Edits to a minibinder against a PIN domain nuclease

The target is a PIN domain nuclease from an Acidobacteriota bacterium.

Target sequence: MFRLISRRIKLSLDTNVLVYVYDLSAGVKCSRAQELTSELWDLRKGVVSTQVLQELYIALRRRLKIPVSIADASGIVRDYFEWEVVINSRDSIIRAAELEARYKISFWDGLILQAAERAGADLMYSEDLSHGQIYGNVKVLNPFTDS

Starting binder sequence: QNKRTEGLTPKQRRESAKQAKEAVAETLAAIKNGAPIPEVKKLFAKARAIPALTIFGPRLVKVHLSKAIKQQ

Here is the predicted structure of the unmutated complex.
Amino acid sequence: MFRLISRRIKLSLDTNVLVYVYDLSAGVKCSRAQELTSELWDLRKGVVSTQVLQELYIALRRRLKIPVSIADASGIVRDYFEWEVVINSRDSIIRAAELEARYKISFWDGLILQAAERAGADLMYSEDLSHGQIYGNVKVLNPFTDS
Amino acid sequence: QNKRTEGLTPKQRRESAKQAKEAVAETLAAIKNGAPIPEVKKLFAKARAIPALTIFGPRLVKVHLSKAIKQQ
Repeated sequence: MFRLISRRIKLSLDTNVLVYVYDLSAGVKCSRAQELTSELWDLRKGVVSTQVLQELYIALRRRLKIPVSIADASGIVRDYFEWEVVINSRDSIIRAAELEARYKISFWDGLILQAAERAGADLMYSEDLSHGQIYGNVKVLNPFTDS
Repeated sequence: QNKRTEGLTPKQRRESAKQAKEAVAETLAAIKNGAPIPEVKKLFAKARAIPALTIFGPRLVKVHLSKAIKQQ
């Protein structure tokens, strides 16, 4: 496959992948996350949920070596509303619990996965979930493994 | 989207997008390598002039430049 992402495929990102974009101390993971995210911006195939954006905001404000200001963190989150943003609802919670039970993953990971399902995303990039595994309708790839 | 790409052909738009990514990458590399702030700002200004630049690049540069200024 010669392009990072097929122009036909929607892609969701796990929170940690987005956090690496803004964390220069993460080294090659930062560079890789920036490359992936830049491609999604160009192709307009990125999907996130309100949960992922909330988690991103907190990570930018509290977890980075050099915290991002409120103004800048808010700007980053505001920019991602140009992507497809899934708003979690009652059905989101129920589906996340089903995924938690079936795959023995956290409820929070199930919540990210169901948002990808609802948006019709074919793939999700995640560092923490099992590389190559299909969860419900979504195949997960770890973008930081050598292939 | 970006009104600055109106009137560009598909080929011109793809070339502008490539130039934008390269200019952002150059600016970020300068920040990472500790280049003087005025040099970084000059590179950023050049990047911002490129028509196909999405809002991602400028935001990313502003965030990392703000961090670099705090660390001087």

All structures and binding effects described here are computed predictions, and none rests on an experimental measurement.

The first variant, L28R, ranks far worse than the starting design, which serves as the initial reference. Binder L28, in helix 1, only grazes target Q34. With a long, charged arginine in its place, the binder has no reliably predicted position on the target, so the loss cannot be traced to particular contacts.

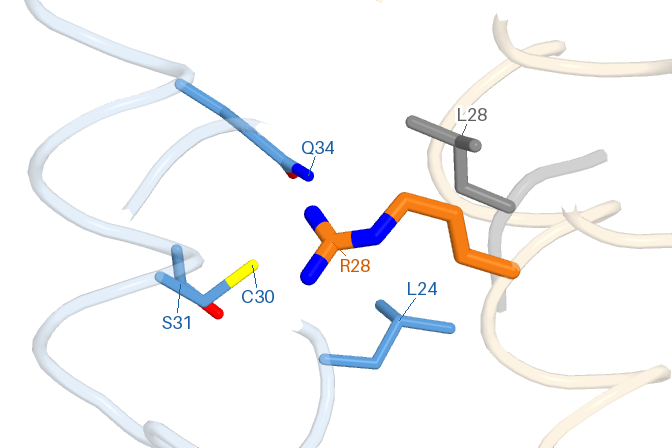
L28R overlaid on the reference pose near target L24, S31 and Q34, with the old side chain gray, the new one orange and target residues blue. Dashes in these pictures mark polar contacts in a single prediction; a bond that most other predictions lack is treated as absent in the text.

S66D and K67R together rank better and become the reference. In helix 3, K67 hydrogen-bonds to the backbone of target Y22 and packs against target I66. R67 keeps these contacts, adds a hydrogen bond to the I66 backbone and reaches target V68. D66, by contrast, puts a negative charge near target D72, which serine only brushed. Arginine's broad hydrogen-bonding group is the likelier source of the gain, although the edits are not separated.

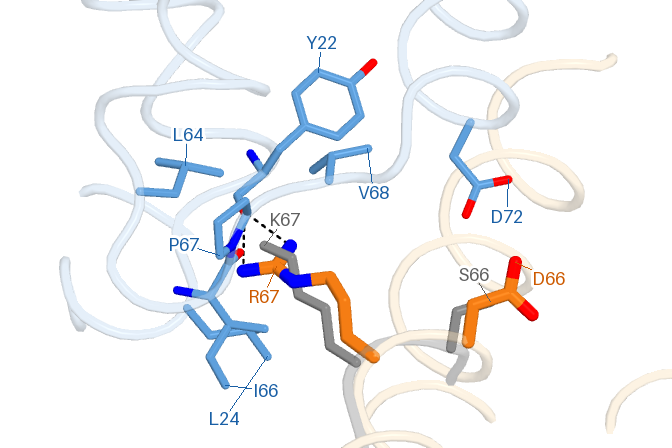
S66D and K67R with target Y22, I66, V68 and D72.

R59K ranks far worse. Binder R59 forms a salt bridge with target D79 and lies against G75 and I76. Lysine keeps the bridge and the I76 contact but leaves G75, while binder T54, I55 and R67 also lose packing. Positive charge alone appears insufficient, and arginine's flat end may fit the surface at the glycine better.

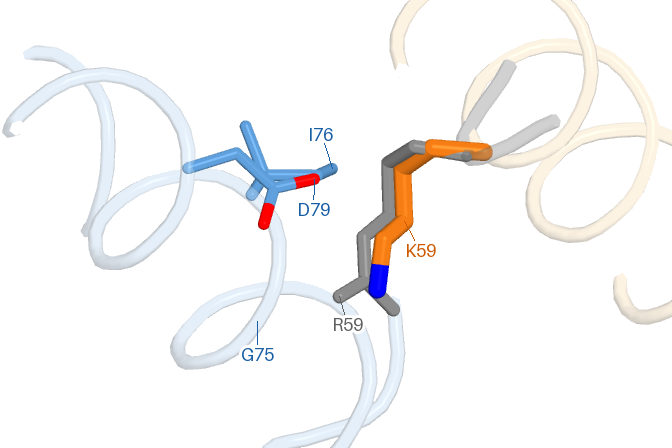
R59K with target G75, I76 and D79.

The K62N variant also ranks far worse. The short, neutral asparagine gives up lysine's salt bridge to target D72. Binder K21 also loses its bridges to target E39 and D42, while L28 and I31 gain contact with target L24, suggesting that the effect extends to how helix 1 sits.

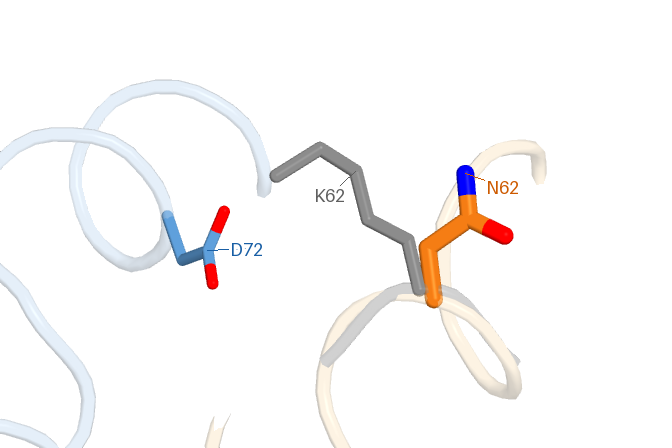
K62N with target D72.

Combining R67Y with K70S gives a far worse ranking. Y67 packs against target L24 and I66 but lacks arginine's hydrogen bonds to the target backbone. S70 gains a contact with target I66, while binder V63 moves off target D72 and I76. The missing hydrogen bonds are a plausible cause, though neither edit is isolated.

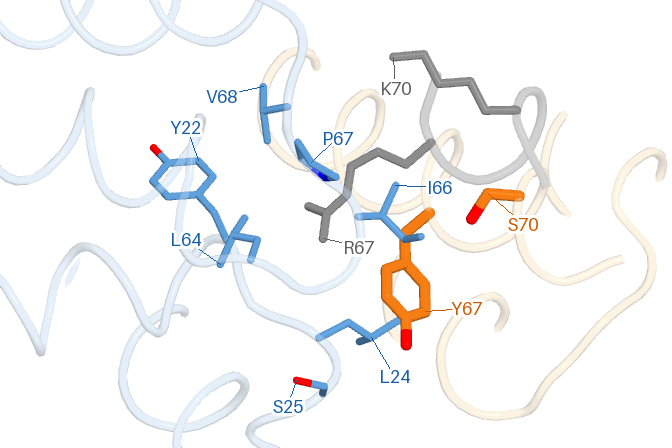
R67Y and K70S with target Y22, L24, I66 and V68.

A17R leaves the ranking about the same, and the reference stands. Arginine in helix 1 packs against target D42, which alanine hardly reaches, but forms no salt bridge despite the opposite charges.

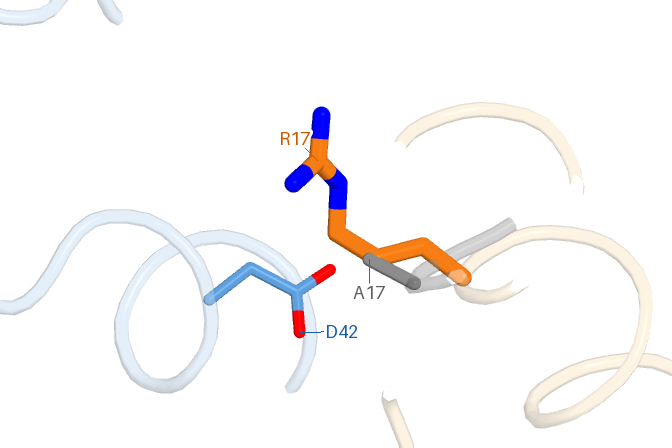
A17R with target D42.

With F56Y and R59H, the binder ranks far worse. In the reference, F56 rests against target V21, T37, S38 and W41, and R59 pairs with target D79. The variant yields no dependable binding geometry. An added hydroxyl may crowd the aromatic site, and histidine is shorter than arginine and usually neutral, so either edit could be responsible.

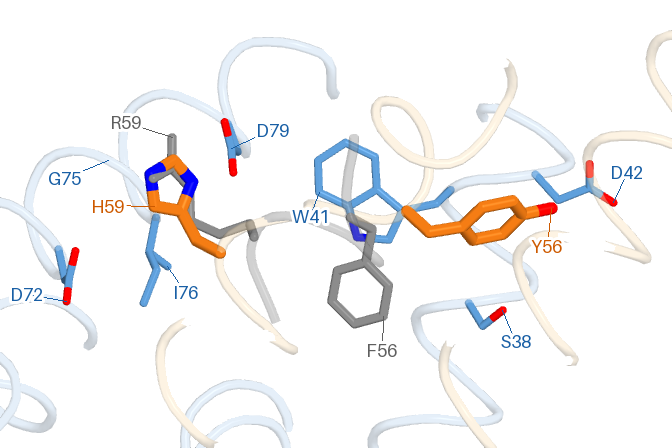
F56Y and R59H with target S38, W41, I76 and D79.

D66N ranks about level with the reference and is not kept. Asparagine replaces the like-charge approach to target D72 with a hydrogen bond, but binder K62 loses its salt bridge to the same residue. These effects may cancel. The result also suggests that the lost bridge alone does not account for the cost of K62N.

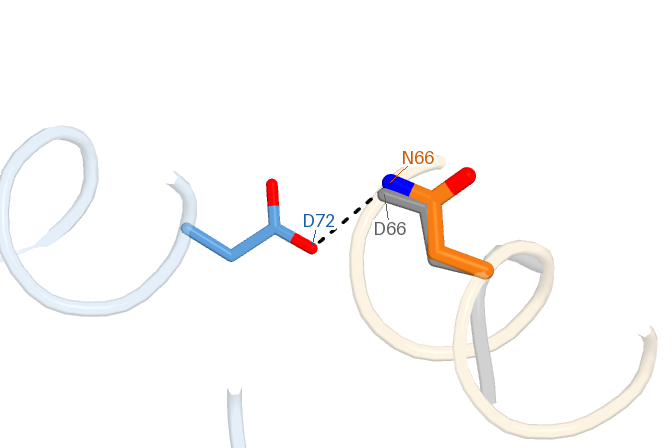
D66N with target D72.

The pair I55E and L60M ranks far worse. Binder I55 packs against target W41, D79 and E82, whereas glutamate only skims D79. M60 retains leucine's contacts with target Y22 and Q34 and adds V21. Placing an acid beside target acids, at the expense of hydrophobic packing, is the more likely problem, but the methionine cannot be excluded.

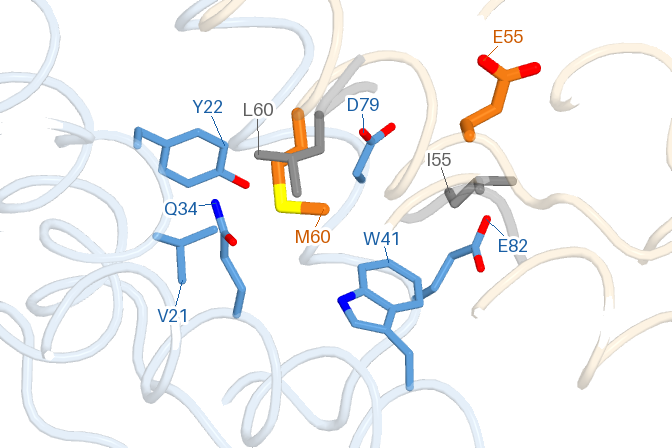
I55E and L60M with target V21, Y22, Q34, W41, D79 and E82.

V63K ranks far worse, too. Binder V63 fits against target V68, D72 and I76, and the lysine variant has no well-defined placement. Despite the nearby acid, this largely hydrophobic site probably needs a compact, nonpolar side chain.

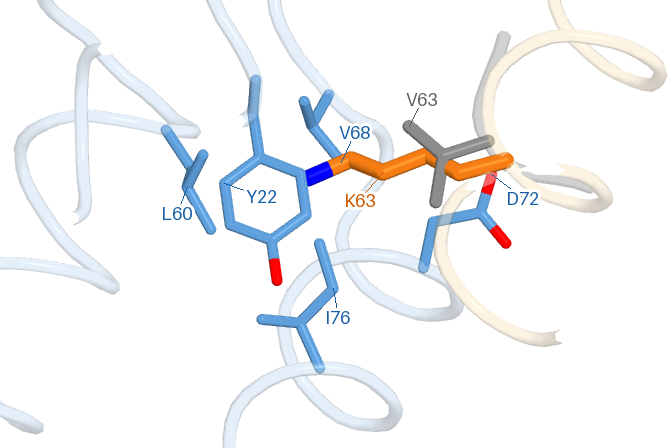
V63K overlaid on the reference pose with target Y22, V68, D72 and I76.

P58T ranks better and joins D66 and R67 in the new reference. Neither proline nor threonine makes steady contact with the target. Elsewhere, binder H64 gains a hydrogen bond to the backbone of target Y22 and D66 packs against target D72, while T54 and I55 leave target W41 and K21 loses its bridge to target E39. Proline cannot donate a backbone hydrogen bond, so replacing it may let helix 3 settle more favorably.

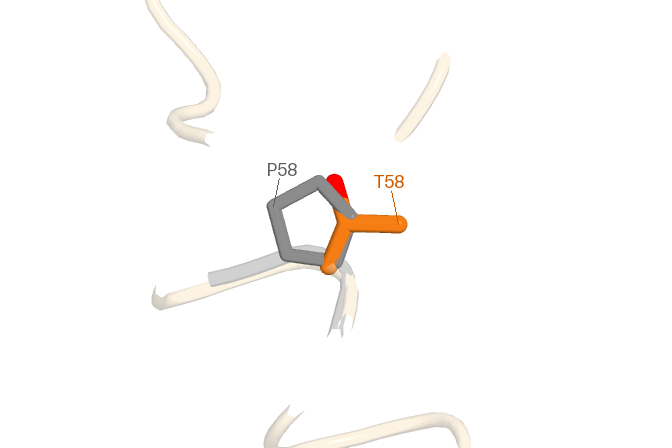
P58T, with no target residue near enough to be drawn.

N2P with G57E ranks about the same, so neither is carried forward. Binder N2, in a loop, loses a marginal contact with target R44, and E57 gains an equally faint one with target S38. Binder K21 forms a hydrogen bond to S38, while H64 loses its own to target Y22.

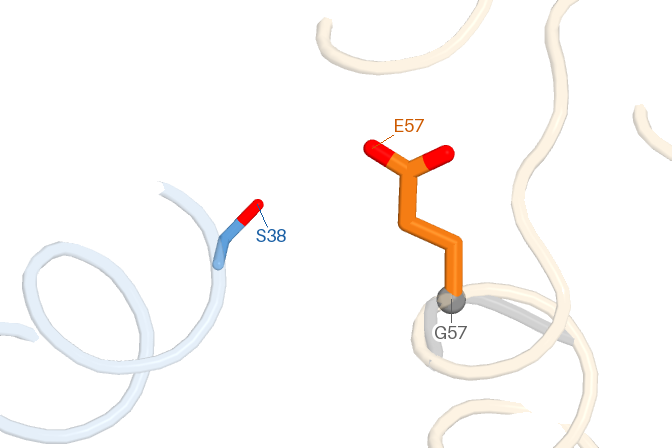
G57E with target S38.

The variant carrying F56V and R67K ranks far worse. The small V56 retains only target W41, leaving V21, T37 and S38. K67 still touches target I66 but loses the backbone hydrogen bonds and the contact with target V68. Both sites are less fully engaged, and their shares of the loss are unresolved.

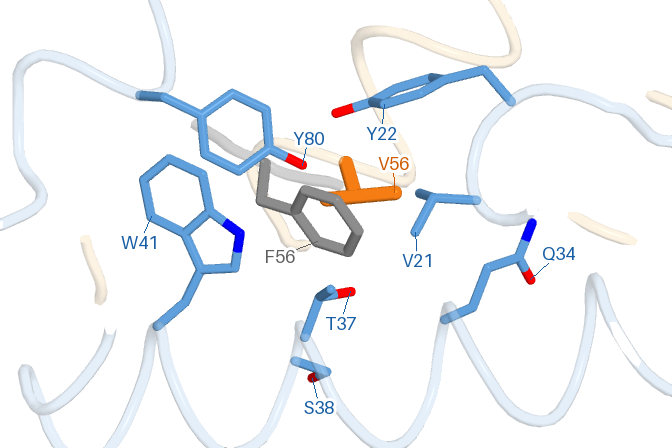
F56V with target V21, T37, S38 and W41.

Together, V24K and L28R rank far worse. Binder V24 has no steady target contact, and K24 only grazes target S38. R28 packs against target L24 and hydrogen-bonds to S31. However, binder K21 loses its bridge to target D42, and in helix 3, L60 leaves target V21 and H64 loses its hydrogen bond. The long, charged side chains may disturb how the helices meet the target.

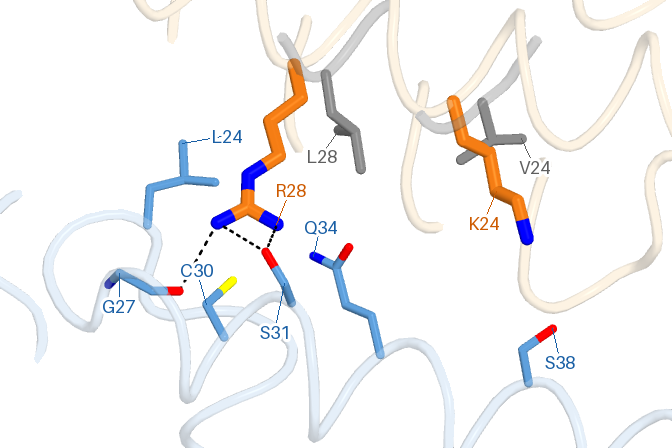
V24K and L28R with target L24, S31, Q34 and S38.

V40L with G57E produces no clear change in rank and is not kept. Position 40, in helix 2, stays off the interface, and E57 again just reaches target S38. The H64 hydrogen bond disappears here too, so it seems dispensable by itself.

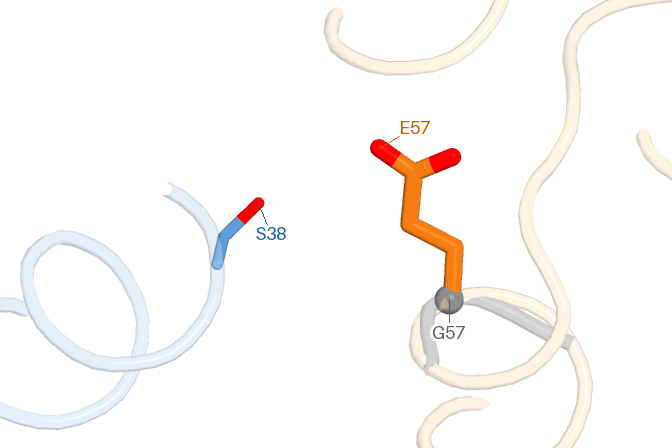
G57E with target S38.

On its own, V24K ranks worse. Lysine brushes target S38 and the H64 hydrogen bond is lost, as in the neutral G57E variants, so the contacts do not explain the decline. Valine may instead support the binder's own packing.

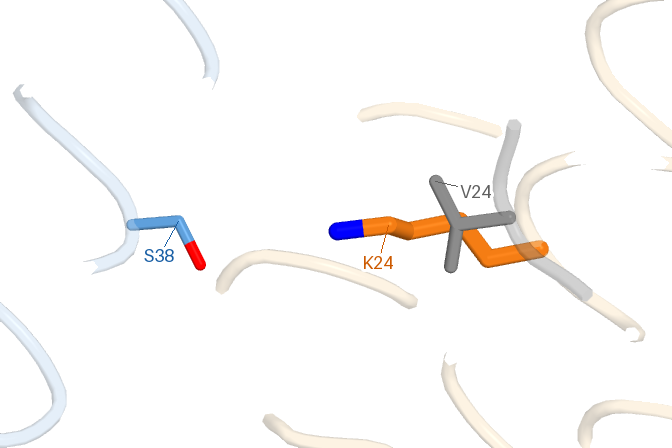
V24K with target S38.

L28R alone, now on the current reference, ranks worse. Where leucine lightly touches target L24 and Q34, arginine packs against both and S31, and hydrogen-bonds to S31 and Q34. Yet binder L60 leaves target V21, and H64 loses both its packing and its hydrogen bond with target Y22. New contacts on helix 1 appear to come at the expense of helix 3. V24K and L28R each cost less alone than together.

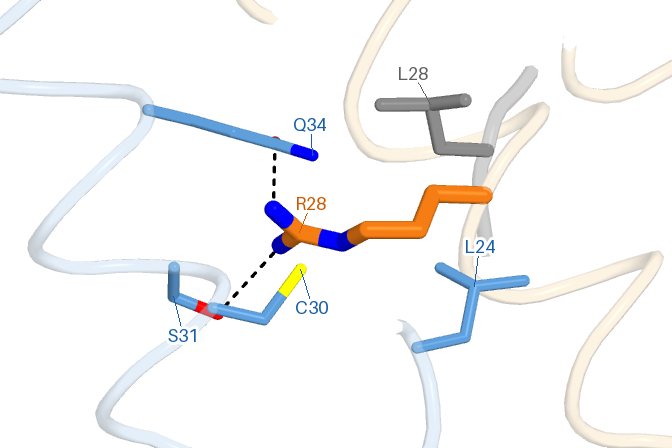
L28R with target L24, S31 and Q34.

The best design overall carries P58T, S66D and K67R. It ranks far better than the start, and its interface is predicted with confidence.

Final binder sequence: QNKRTEGLTPKQRRESAKQAKEAVAETLAAIKNGAPIPEVKKLFAKARAIPALTIFGTRLVKVHLDRAIKQQ

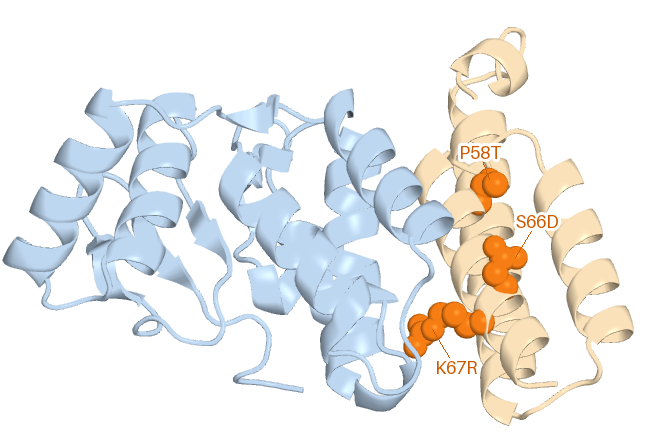
The whole final complex, with the target pale blue, the binder pale orange and the side chains that differ from the start as orange spheres.

The predictions favor an interface carried by helix 3. Its hydrophobic center has phenylalanine at binder position 56 against target V21, T37, S38 and W41, leucine at 60 against V21, Y22 and Q34, and compact valine at 63 against V68 and I76, with isoleucine at 55 alongside. Around it, binder R59, K62 and helix 1's K21 pair with target D79, D72 and D42, respectively. Binder H64 rests on target Y22, and arginine at 67 reaches the backbone of target Y22 and I66. Threonine is preferred to proline at binder position 58, while 66 accepts aspartate or asparagine. The predictions disfavor replacing R59 even with lysine, asparagine at 62, and long positive side chains at 24, 28 or 63. On the evidence of paired edits only, they also weigh against an acid at 55 and against replacing F56 or R67.